Scientist: The target is an integron gene cassette protein from Alphaproteobacteria, or possibly one domain of it, and the design is an 84-residue minibinder.

Target sequence: MADYYTHFSCLLDVGAPEIAARAVDLYLHLQDEDQESAEPQWHGFDVSRINEPGRSLLWIHSEDSGDVENVVAFVLRCAEEFDLTGLWGFTYSHSCSRPRIDAFGGGAQVLDLGARKSIGWMDAAHWLQAALQGIDPDE

Starting binder: SLKKRFKEKYDELVEKNKDKGILPNLILLYIAFRETLLQKGKNASKEEVLKVFLEVAERNPHYKHTELQAELSAEIVAEIAKAQ

Here is the predicted structure of the unmutated complex.
């Protein structure tokens, strides 16, 4: 049985240390709500504060079974809750415990926090598939 | 571009459906959308799109989904494909 891995580790600057504390509280609250949900959402990532005093950074990272879309949803929720602006993004990797065909890759997403939306993405496997089909992979 | 047109309609439909508490996966949906256009054409039924989506998801196991997410995803992809 092969395990499929999605990994990431990134930082989100929320602008103030008190906002960082509130963002961790939001994360914990959302996870608590998942306990009663038929469609749990707030899993596949961990959120904590950077262990430096006065810092406004959230450390967002995965265990082995990371969920990219749930990170995007959480960061956009933070943008709404705390009126964040600017561009933010992260990269992620895909791998496998065995050398499974097509199980290795990764990608990135870019968010416009002020607009509350993802504005760009790429995925290596998808990019390659499009290129091999003769389709502009960036179209 | 196709990617840009997809994203514009995707954002509209995700917003329209956000009260359902189901989060579609952008990348998985874009792969399924492209496969739908290739395999079935822009007028594919929701049932045909669901079949394509499940085949795509099986080939991309890093992207998890629930049955409700698959159903919503197929609905969204079918609508985007029809709008092409």
């Amino acid at each position: 049985m092969a395990d499929y891995y999605t990994h990431f580790s990134c930082l989100l600057d929320v602008g103030a240390p008190e906002i960082a504390a509130r963002a961790v509280d939001l994360y914990l609250h959302l996870q608590d709500e998942d306990q009663e949900s038929a469609e749990p959402q707030w899993h596949g990532f961990d959120v904590s504060r950077i262990n430096e005093p006065g810092r406004s950074l959230l450390w967002i990272h995965s265990e082995d079974s990371g969920d990219v879309e749930n990170v995007v949803a959480f960061v956009l929720r933070c943008a709404e809750e705390f009126d964040l602006t600017g561009l933010w993004g992260f990269t992620y990797s895909h791998s496998c415990s065995r050398p499974r065909i097509d199980a290795f890759g990764g990608g990135a997403q870019v968010l416009d926090l002020g607009a509350r939306k993802s504005i760009g993405w790429m995925d290596a496997a998808h990019w390659l598939q499009a290129a091999l089909q003769g389709i502009d992979p960036d179209e | 571009s196709l990617k840009k047109r997809f994203k514009e309609k995707y954002d509209e439909l995700v917003e329209k459906n956000k009260d359902k508490g189901i989060l579609p996966n952008l990348i998985l949906l874009y792969i399924a959308f492209r496969e739908t256009l290739l395999q079935k054409g822009k007028n594919a039924s929701k049932e045909e799109v669901l079949k394509v989506f499940l085949e795509v998801a099986e080939r991309n196991p890093h992207y998890k989904h629930t049955e409700l997410q698959a159903e919503l995803s197929a609905e969204i992809v079918a609508e985007i494909a029809k709008a092409q």

Where does the binder sit?

Colleague: Across strands, helices and loops that present aromatic rings among polar and charged side chains. The structures and binding effects are all model predictions, so experiments might show something different.

Scientist: The first round is P61G. The binder's loop residue Pro61 rests against target Tyr4. What's the effect on binding?

Colleague: Strongly negative, in the prediction, so the starting design remains the running best. No reliable bound arrangement emerges. Glycine probably loosens the loop and removes a surface for the tyrosine to lean on.

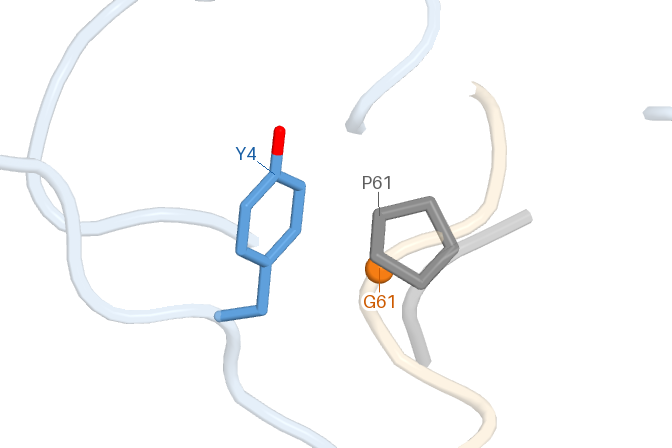
P61G is shown beside target Tyr4, with the old side chain gray, the new residue orange and the target blue. Each close-up shows one of several predicted models, with close polar atoms joined by dashes; the discussion ignores those that don't recur across predictions.

Scientist: Arg34, in the binder's second helix, hydrogen-bonds to target His126 and Gln133 and lies against His126 and Ala130. How's binding affected by R34Y?

Colleague: It's predicted to fall sharply. The new contacts are uncertain, but a rigid tyrosine probably can't reproduce arginine's flexible reach to those polar partners.

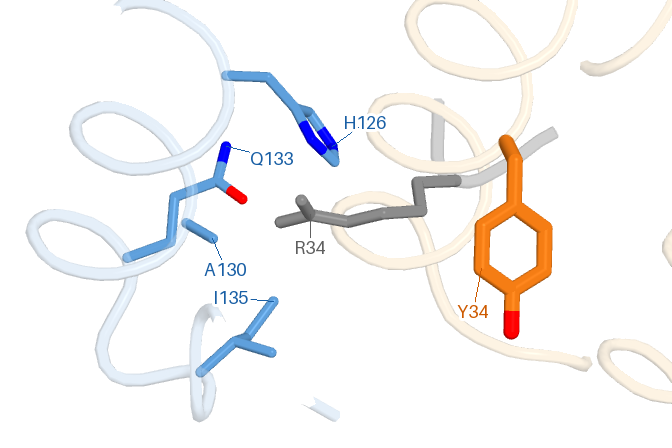
R34Y is overlaid on the earlier pose, near target His126, Ala130 and Gln133.

Scientist: The binder's loop residue His62 nestles among target Tyr4, Tyr5, His94 and Ala103, hydrogen-bonding to the backbone of Tyr5 and Ser95. Is H62Y worth it?

Colleague: Probably not; binding is predicted to fall. Tyrosine still touches Tyr4, His94 and Ala103, but loses the Tyr5 contact and those backbone bonds. A larger ring apparently can't replace histidine's well-placed nitrogens.

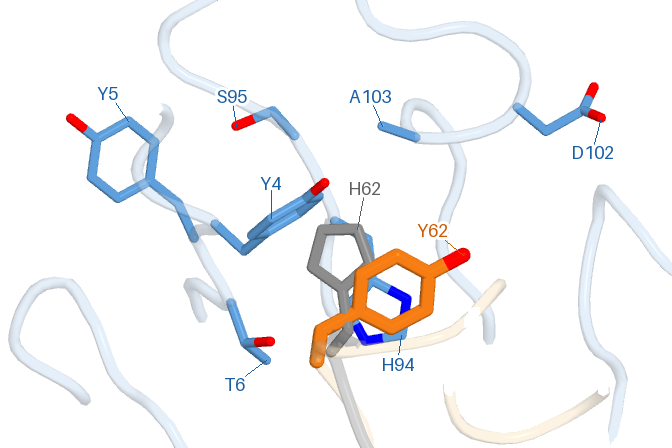
H62Y appears among target Tyr4, Tyr5, His94, Ser95 and Ala103.

Scientist: Asp11, in the binder's first helix, forms a salt bridge with target Lys117. Is the D11L variant going to bind worse?

Colleague: Yes, far worse by prediction, with no dependable placement on the target. Leucine has no charge to pair with lysine, which may explain the loss.

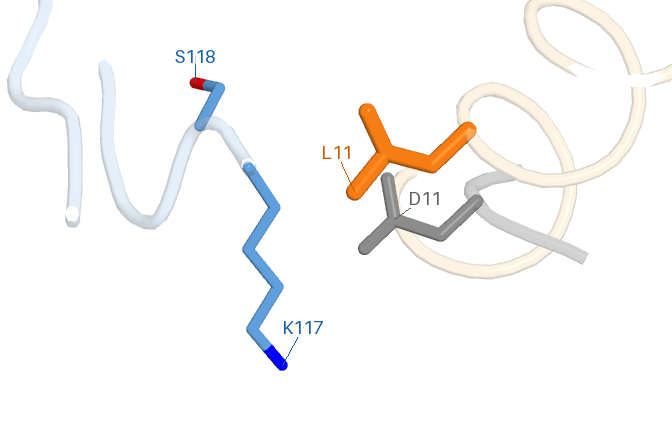
D11L is drawn with target Lys117 and Ser118.

Scientist: Back to the binder's His62, bonded to the backbone of target Tyr5 and Ser95. How does H62Q fare against the running best?

Colleague: It's predicted to fare much worse, and its position is unresolved. Glutamine can donate and accept hydrogen bonds, so polarity alone seems insufficient without the compact ring.

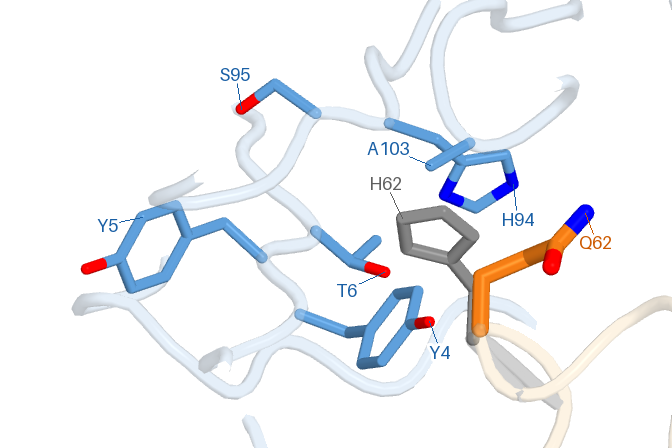
H62Q is shown amid target Tyr4, Tyr5, His94 and Ser95.

Scientist: Lys3, in the binder's first helix, touches target Trp121 and Glu139 and hydrogen-bonds to the Trp121 backbone. Would you expect K3W to destabilise the complex?

Colleague: Yes, severe destabilisation is predicted. There's no trustworthy structure to inspect, but a bulky indole may be unable to lie along Trp121 and reach its backbone as slender lysine does.

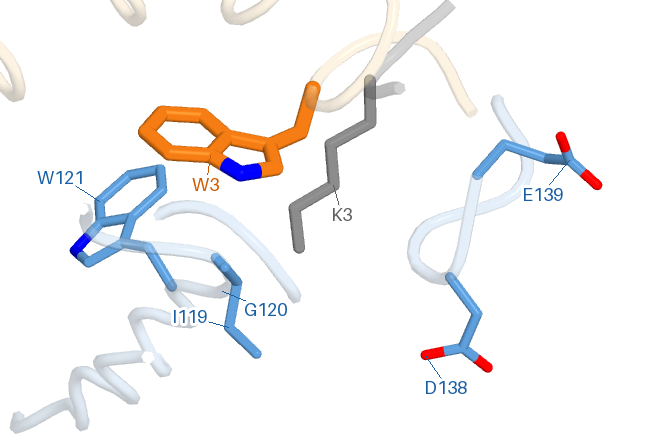
K3W appears beside target Gly120, Trp121 and Glu139.

Scientist: H62K replaces the binder histidine tucked against target Tyr4, Tyr5 and His94. What's the effect, briefly?

Colleague: Very negative, as modelled. The variant can't be placed with confidence. Lysine probably fits poorly because it brings a flexible chain and a full charge where a flat ring meets the backbone.

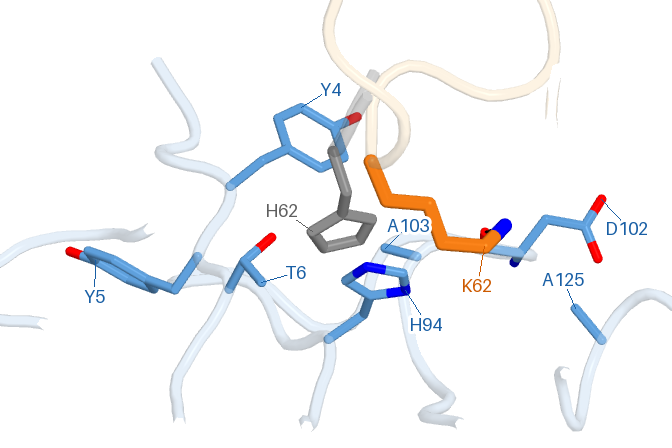
H62K is drawn among target Tyr4, Tyr5, His94 and Ala103.

Scientist: Leu23, in the loop before the binder's second helix, touches target Gln41. How's binding affected by L23R?

Colleague: Positively, the prediction says, and L23R enters the running best. Arg23 lies against target Ala73. That contact alone hardly explains the gain, though a long, positive side chain may suit the nearby Glu69 and Asn70.

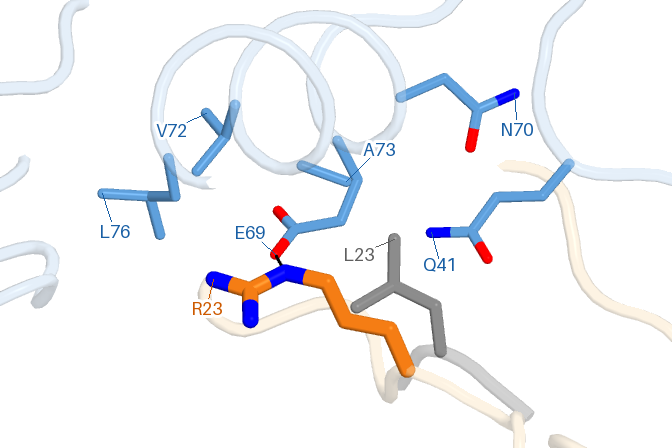
L23R is shown with target Gln41, Glu69, Asn70 and Ala73.

Scientist: In that design, the binder's loop residue Tyr63 leans on target His94 and hydrogen-bonds to Asp123. Is Y63M worth making?

Colleague: Probably not; a steep drop in binding is predicted. Its contacts can't be read reliably, but methionine lacks both the ring and the hydroxyl, and either could matter.

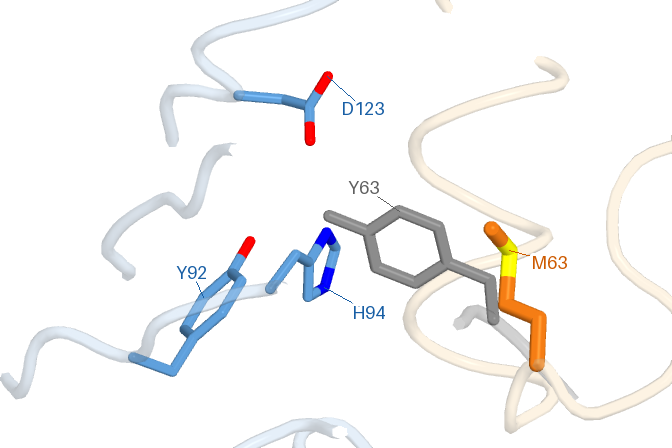
Y63M is overlaid on the earlier pose, beside target Tyr92, His94 and Asp123.

Scientist: Glu35, in the binder's second helix, only grazes target Gln129. Will the E35Q variant bind worse?

Colleague: No, it's predicted to bind better, so the running best now carries L23R and E35Q. Gln35 makes no lasting target contact, while binder Arg23 gains packing against target Glu69. Removing a negative charge may help near an acidic target, but the contacts at position 35 don't explain the gain.

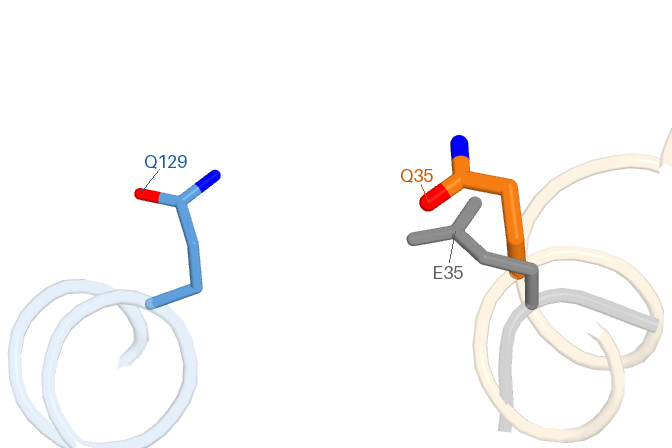
E35Q appears with target Gln129.

Scientist: Leu68, in the binder's fourth helix, rests on target Glu39. How does L68K fare against the running best?

Colleague: About equally in predicted binding, so it isn't kept. Lysine merely brushes Glu39. Opposite charges close together needn't form a useful salt bridge, perhaps because water competes for both.

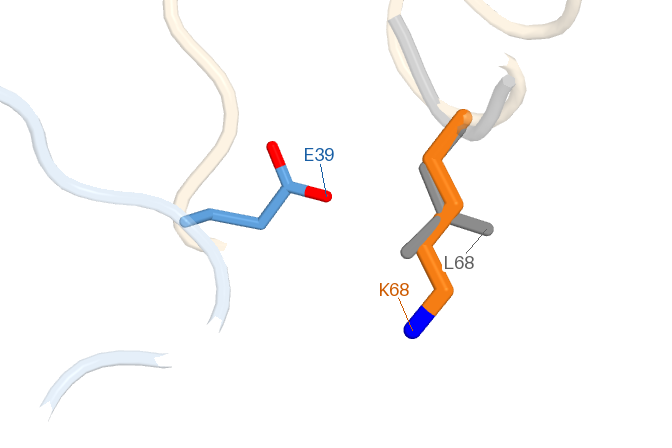
L68K is drawn next to target Glu39.

Scientist: Tyr30, in the binder's second helix, sits against target Trp121 and His126. Would you expect Y30D to destabilise the complex?

Colleague: Yes, the predicted loss is large. Asp30 still touches both residues and even hydrogen-bonds to them. Binder Phe6 gains contact with Trp121, and binder Arg34 and Gln35 bond to the target's Glu139 backbone and Gln133, respectively, while binder Thr66 loses its bond to Glu39. The added bonds apparently can't repay losing a broad aromatic face and pulling a carboxylate away from water.

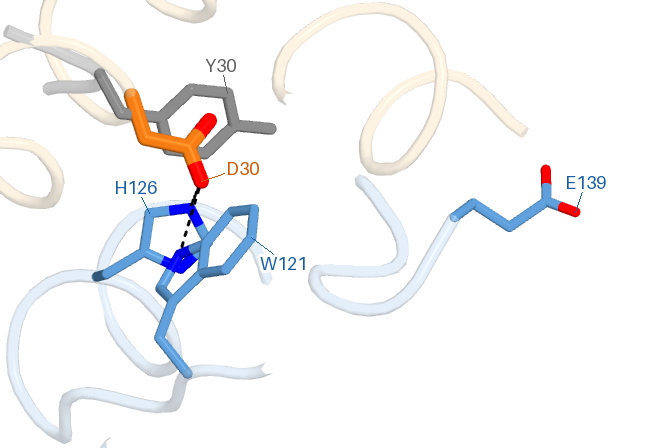
Y30D is shown with target Trp121, His126 and Glu139.

Scientist: In the running best, the binder's loop residue Thr66 both touches and hydrogen-bonds to target Glu39. What's the effect of T66S?

Colleague: Neutral, by prediction, and threonine stays. Serine keeps the hydrogen bond without the packing, suggesting that threonine's methyl group contributes little.

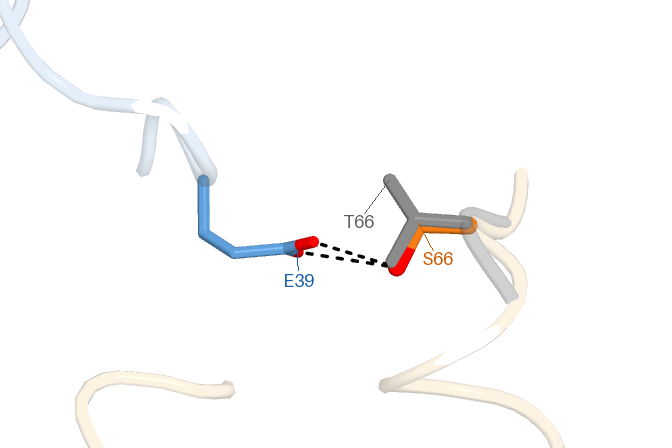
T66S appears beside target Glu39.

Scientist: How's binding affected by H62L? The binder's histidine still has its packing and its bonds to the backbone of target Tyr5 and Ser95.

Colleague: Very negatively, as computed. Leucine retains only His94 and Ala103 as partners, and binder Arg23 loses its packing against target Gln41. Hydrophobic bulk probably leaves those backbone groups unsatisfied.

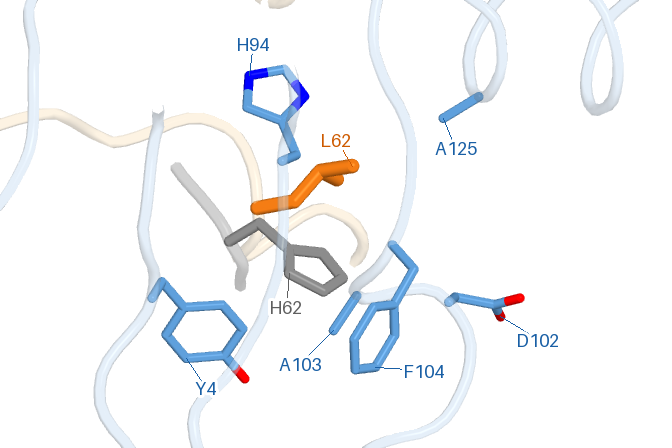
H62L is shown near target Tyr4, His94 and Ala103, with the old binder overlaid on the new pose.

Scientist: Lys7, in the binder's first helix, lies along target Ser118 and Trp121 and hydrogen-bonds to the Ser118 backbone. Is K7T worth it?

Colleague: Probably not; weaker binding is predicted. Thr7 touches Ser118 and bonds to Trp121, but loses the backbone bond and the tryptophan packing. Binder Tyr10 gains a bond to target Glu69, and binder Asp11 adds contacts with Lys117 and Ser118. Meanwhile, binder Arg23 lets go of Gln41 and Asn70. The shorter side chain may shift the binder at that loop's expense.

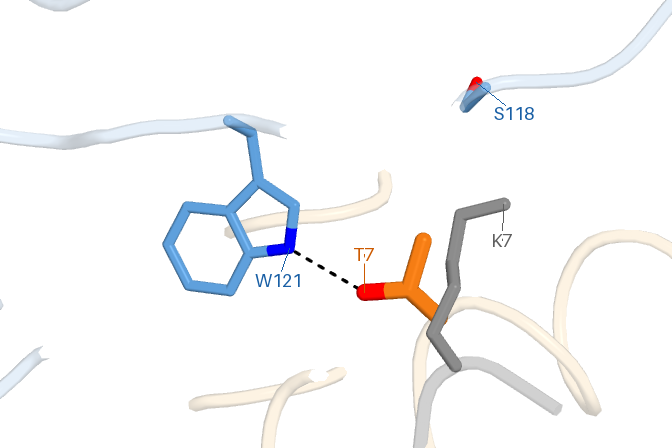
K7T is drawn with target Ser118 and Trp121.

Scientist: In the running best, binder Arg23 touches target Gln41, Trp42, Glu69 and Ala73, and hydrogen-bonds to Asn70 and the Gln41 backbone. Is the R23L variant going to bind worse?

Colleague: Yes, much worse in the prediction. The restored leucine finds no consistent partner. Since Gln35 is still present, this isolates arginine's contribution, which probably comes from its reach and hydrogen-bonding tip.

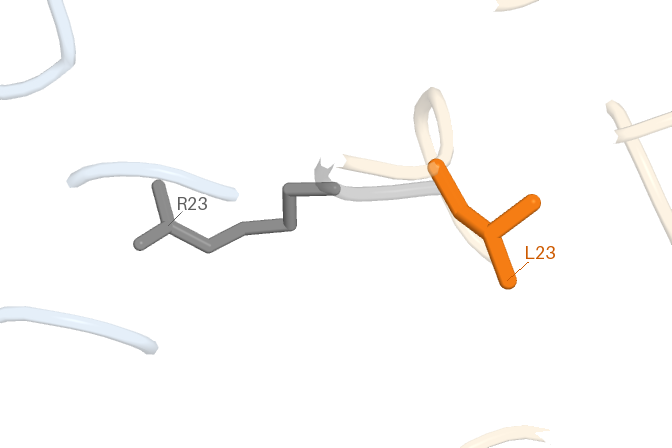
R23L is shown with the old binder overlaid on the new pose and no target residue close enough to draw.

Scientist: And R23D, replacing that same arginine beside target Gln41 and Glu69? How does it fare?

Colleague: Far worse than the running best, as modelled. Asp23 makes only a hydrogen bond to Gln41, though binder Phe6 gains contact with target Trp121. Aspartate is probably too short to span the patch, and Glu69 may repel it.

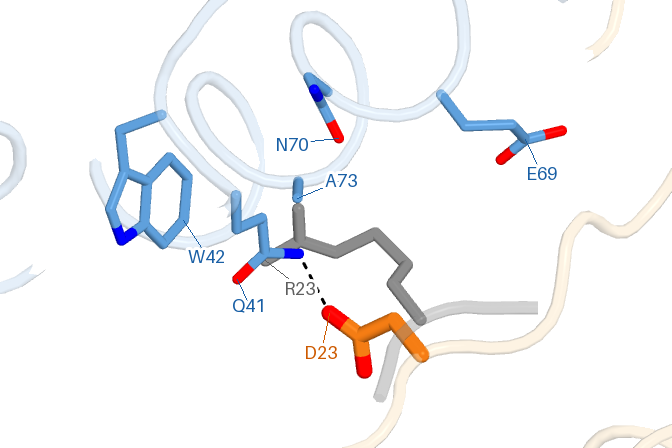
R23D appears among target Gln41, Trp42, Glu69, Asn70 and Ala73.

Scientist: H62Y comes up again, now alongside Arg23 and Gln35, replacing the binder histidine bonded to target Tyr5 and Ser95. Would you expect it to destabilise the complex?

Colleague: Yes, greatly, according to the prediction. Tyr62 touches target Tyr4, His94 and Ala103 and bonds to the Ala103 backbone. Binder Lys3 and Ile27 also gain contacts with target Glu139 and Tyr92, respectively. None of this seems to replace histidine's own backbone bonds.

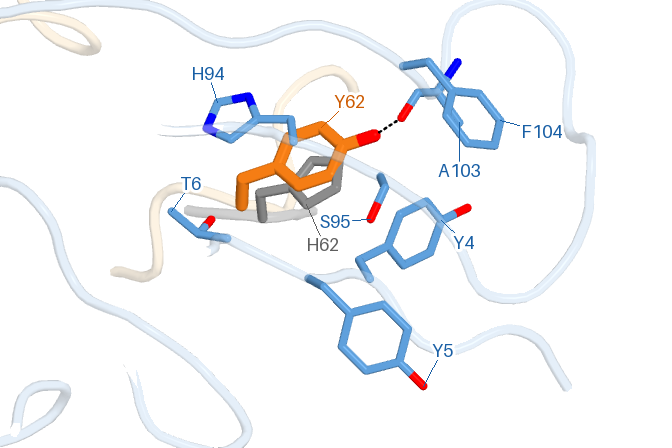
H62Y is drawn amid target Tyr4, Tyr5, His94, Ser95 and Ala103.

Scientist: Leu26, in the binder's second helix, meets target Trp121, while its backbone hydrogen-bonds to target Glu69. What's the effect of L26F?

Colleague: Negative for predicted binding. Phe26 still meets Trp121, but the backbone bond disappears, as does binder Arg23's packing against Glu69. The larger ring may nudge this end of the helix away.

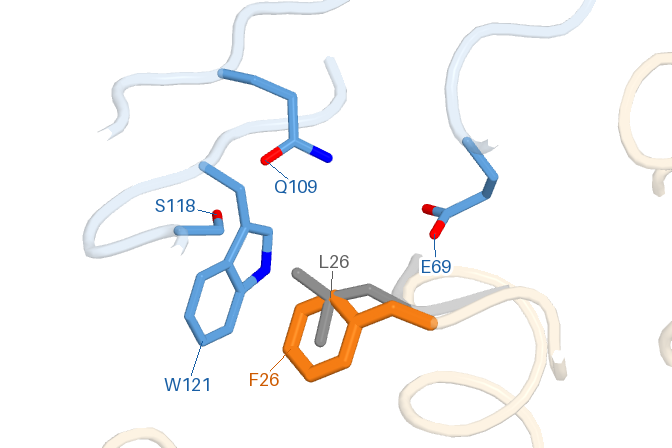
L26F is shown with target Glu69, Gln109, Ser118 and Trp121.

Scientist: Which design comes out best overall?

Colleague: The one carrying L23R and E35Q. It has a confidently modelled interface and is predicted to bind far better than the start.

Final binder: SLKKRFKEKYDELVEKNKDKGIRPNLILLYIAFRQTLLQKGKNASKEEVLKVFLEVAERNPHYKHTELQAELSAEIVAEIAKAQ

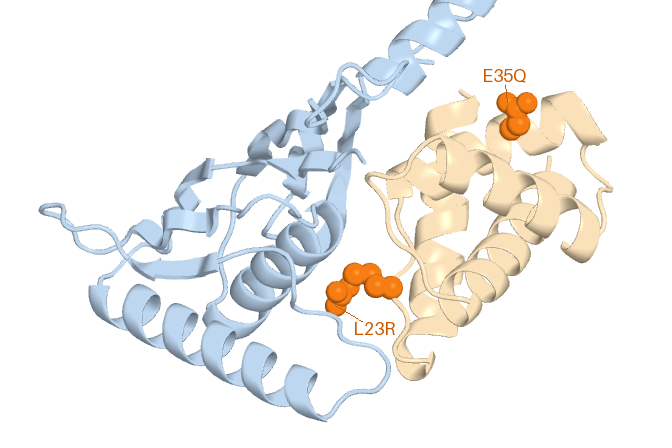
The final complex shows the target in pale blue and the binder in pale orange, with the L23R and E35Q side chains as orange spheres.

Scientist: So what does this target want from a binder?

Colleague: The predictions favor histidine at binder position 62, where it packs among aromatic residues and bonds to the backbone of target Tyr5 and Ser95. Tyrosine, glutamine, lysine and leucine all fall short, and the flanking Pro61 and Tyr63 look worth keeping too. At position 23, they favor arginine, reaching target Gln41, Glu69 and Asn70, over leucine or aspartate.

Around target Trp121 and His126, they favor the binder's aromatic Tyr30, moderately sized Leu26, and long, positive Lys3, Lys7 and Arg34. Binder Asp11 supplies the negative partner for target Lys117. At the edge, glutamine is preferred to glutamate at position 35, while serine at 66 and lysine at 68 are tolerated without predicted gain.

They argue against bulky rings at positions 3, 26 and 34, and against trading a well-fitted side chain for a shorter polar one at 7 or 30, even when new hydrogen bonds appear.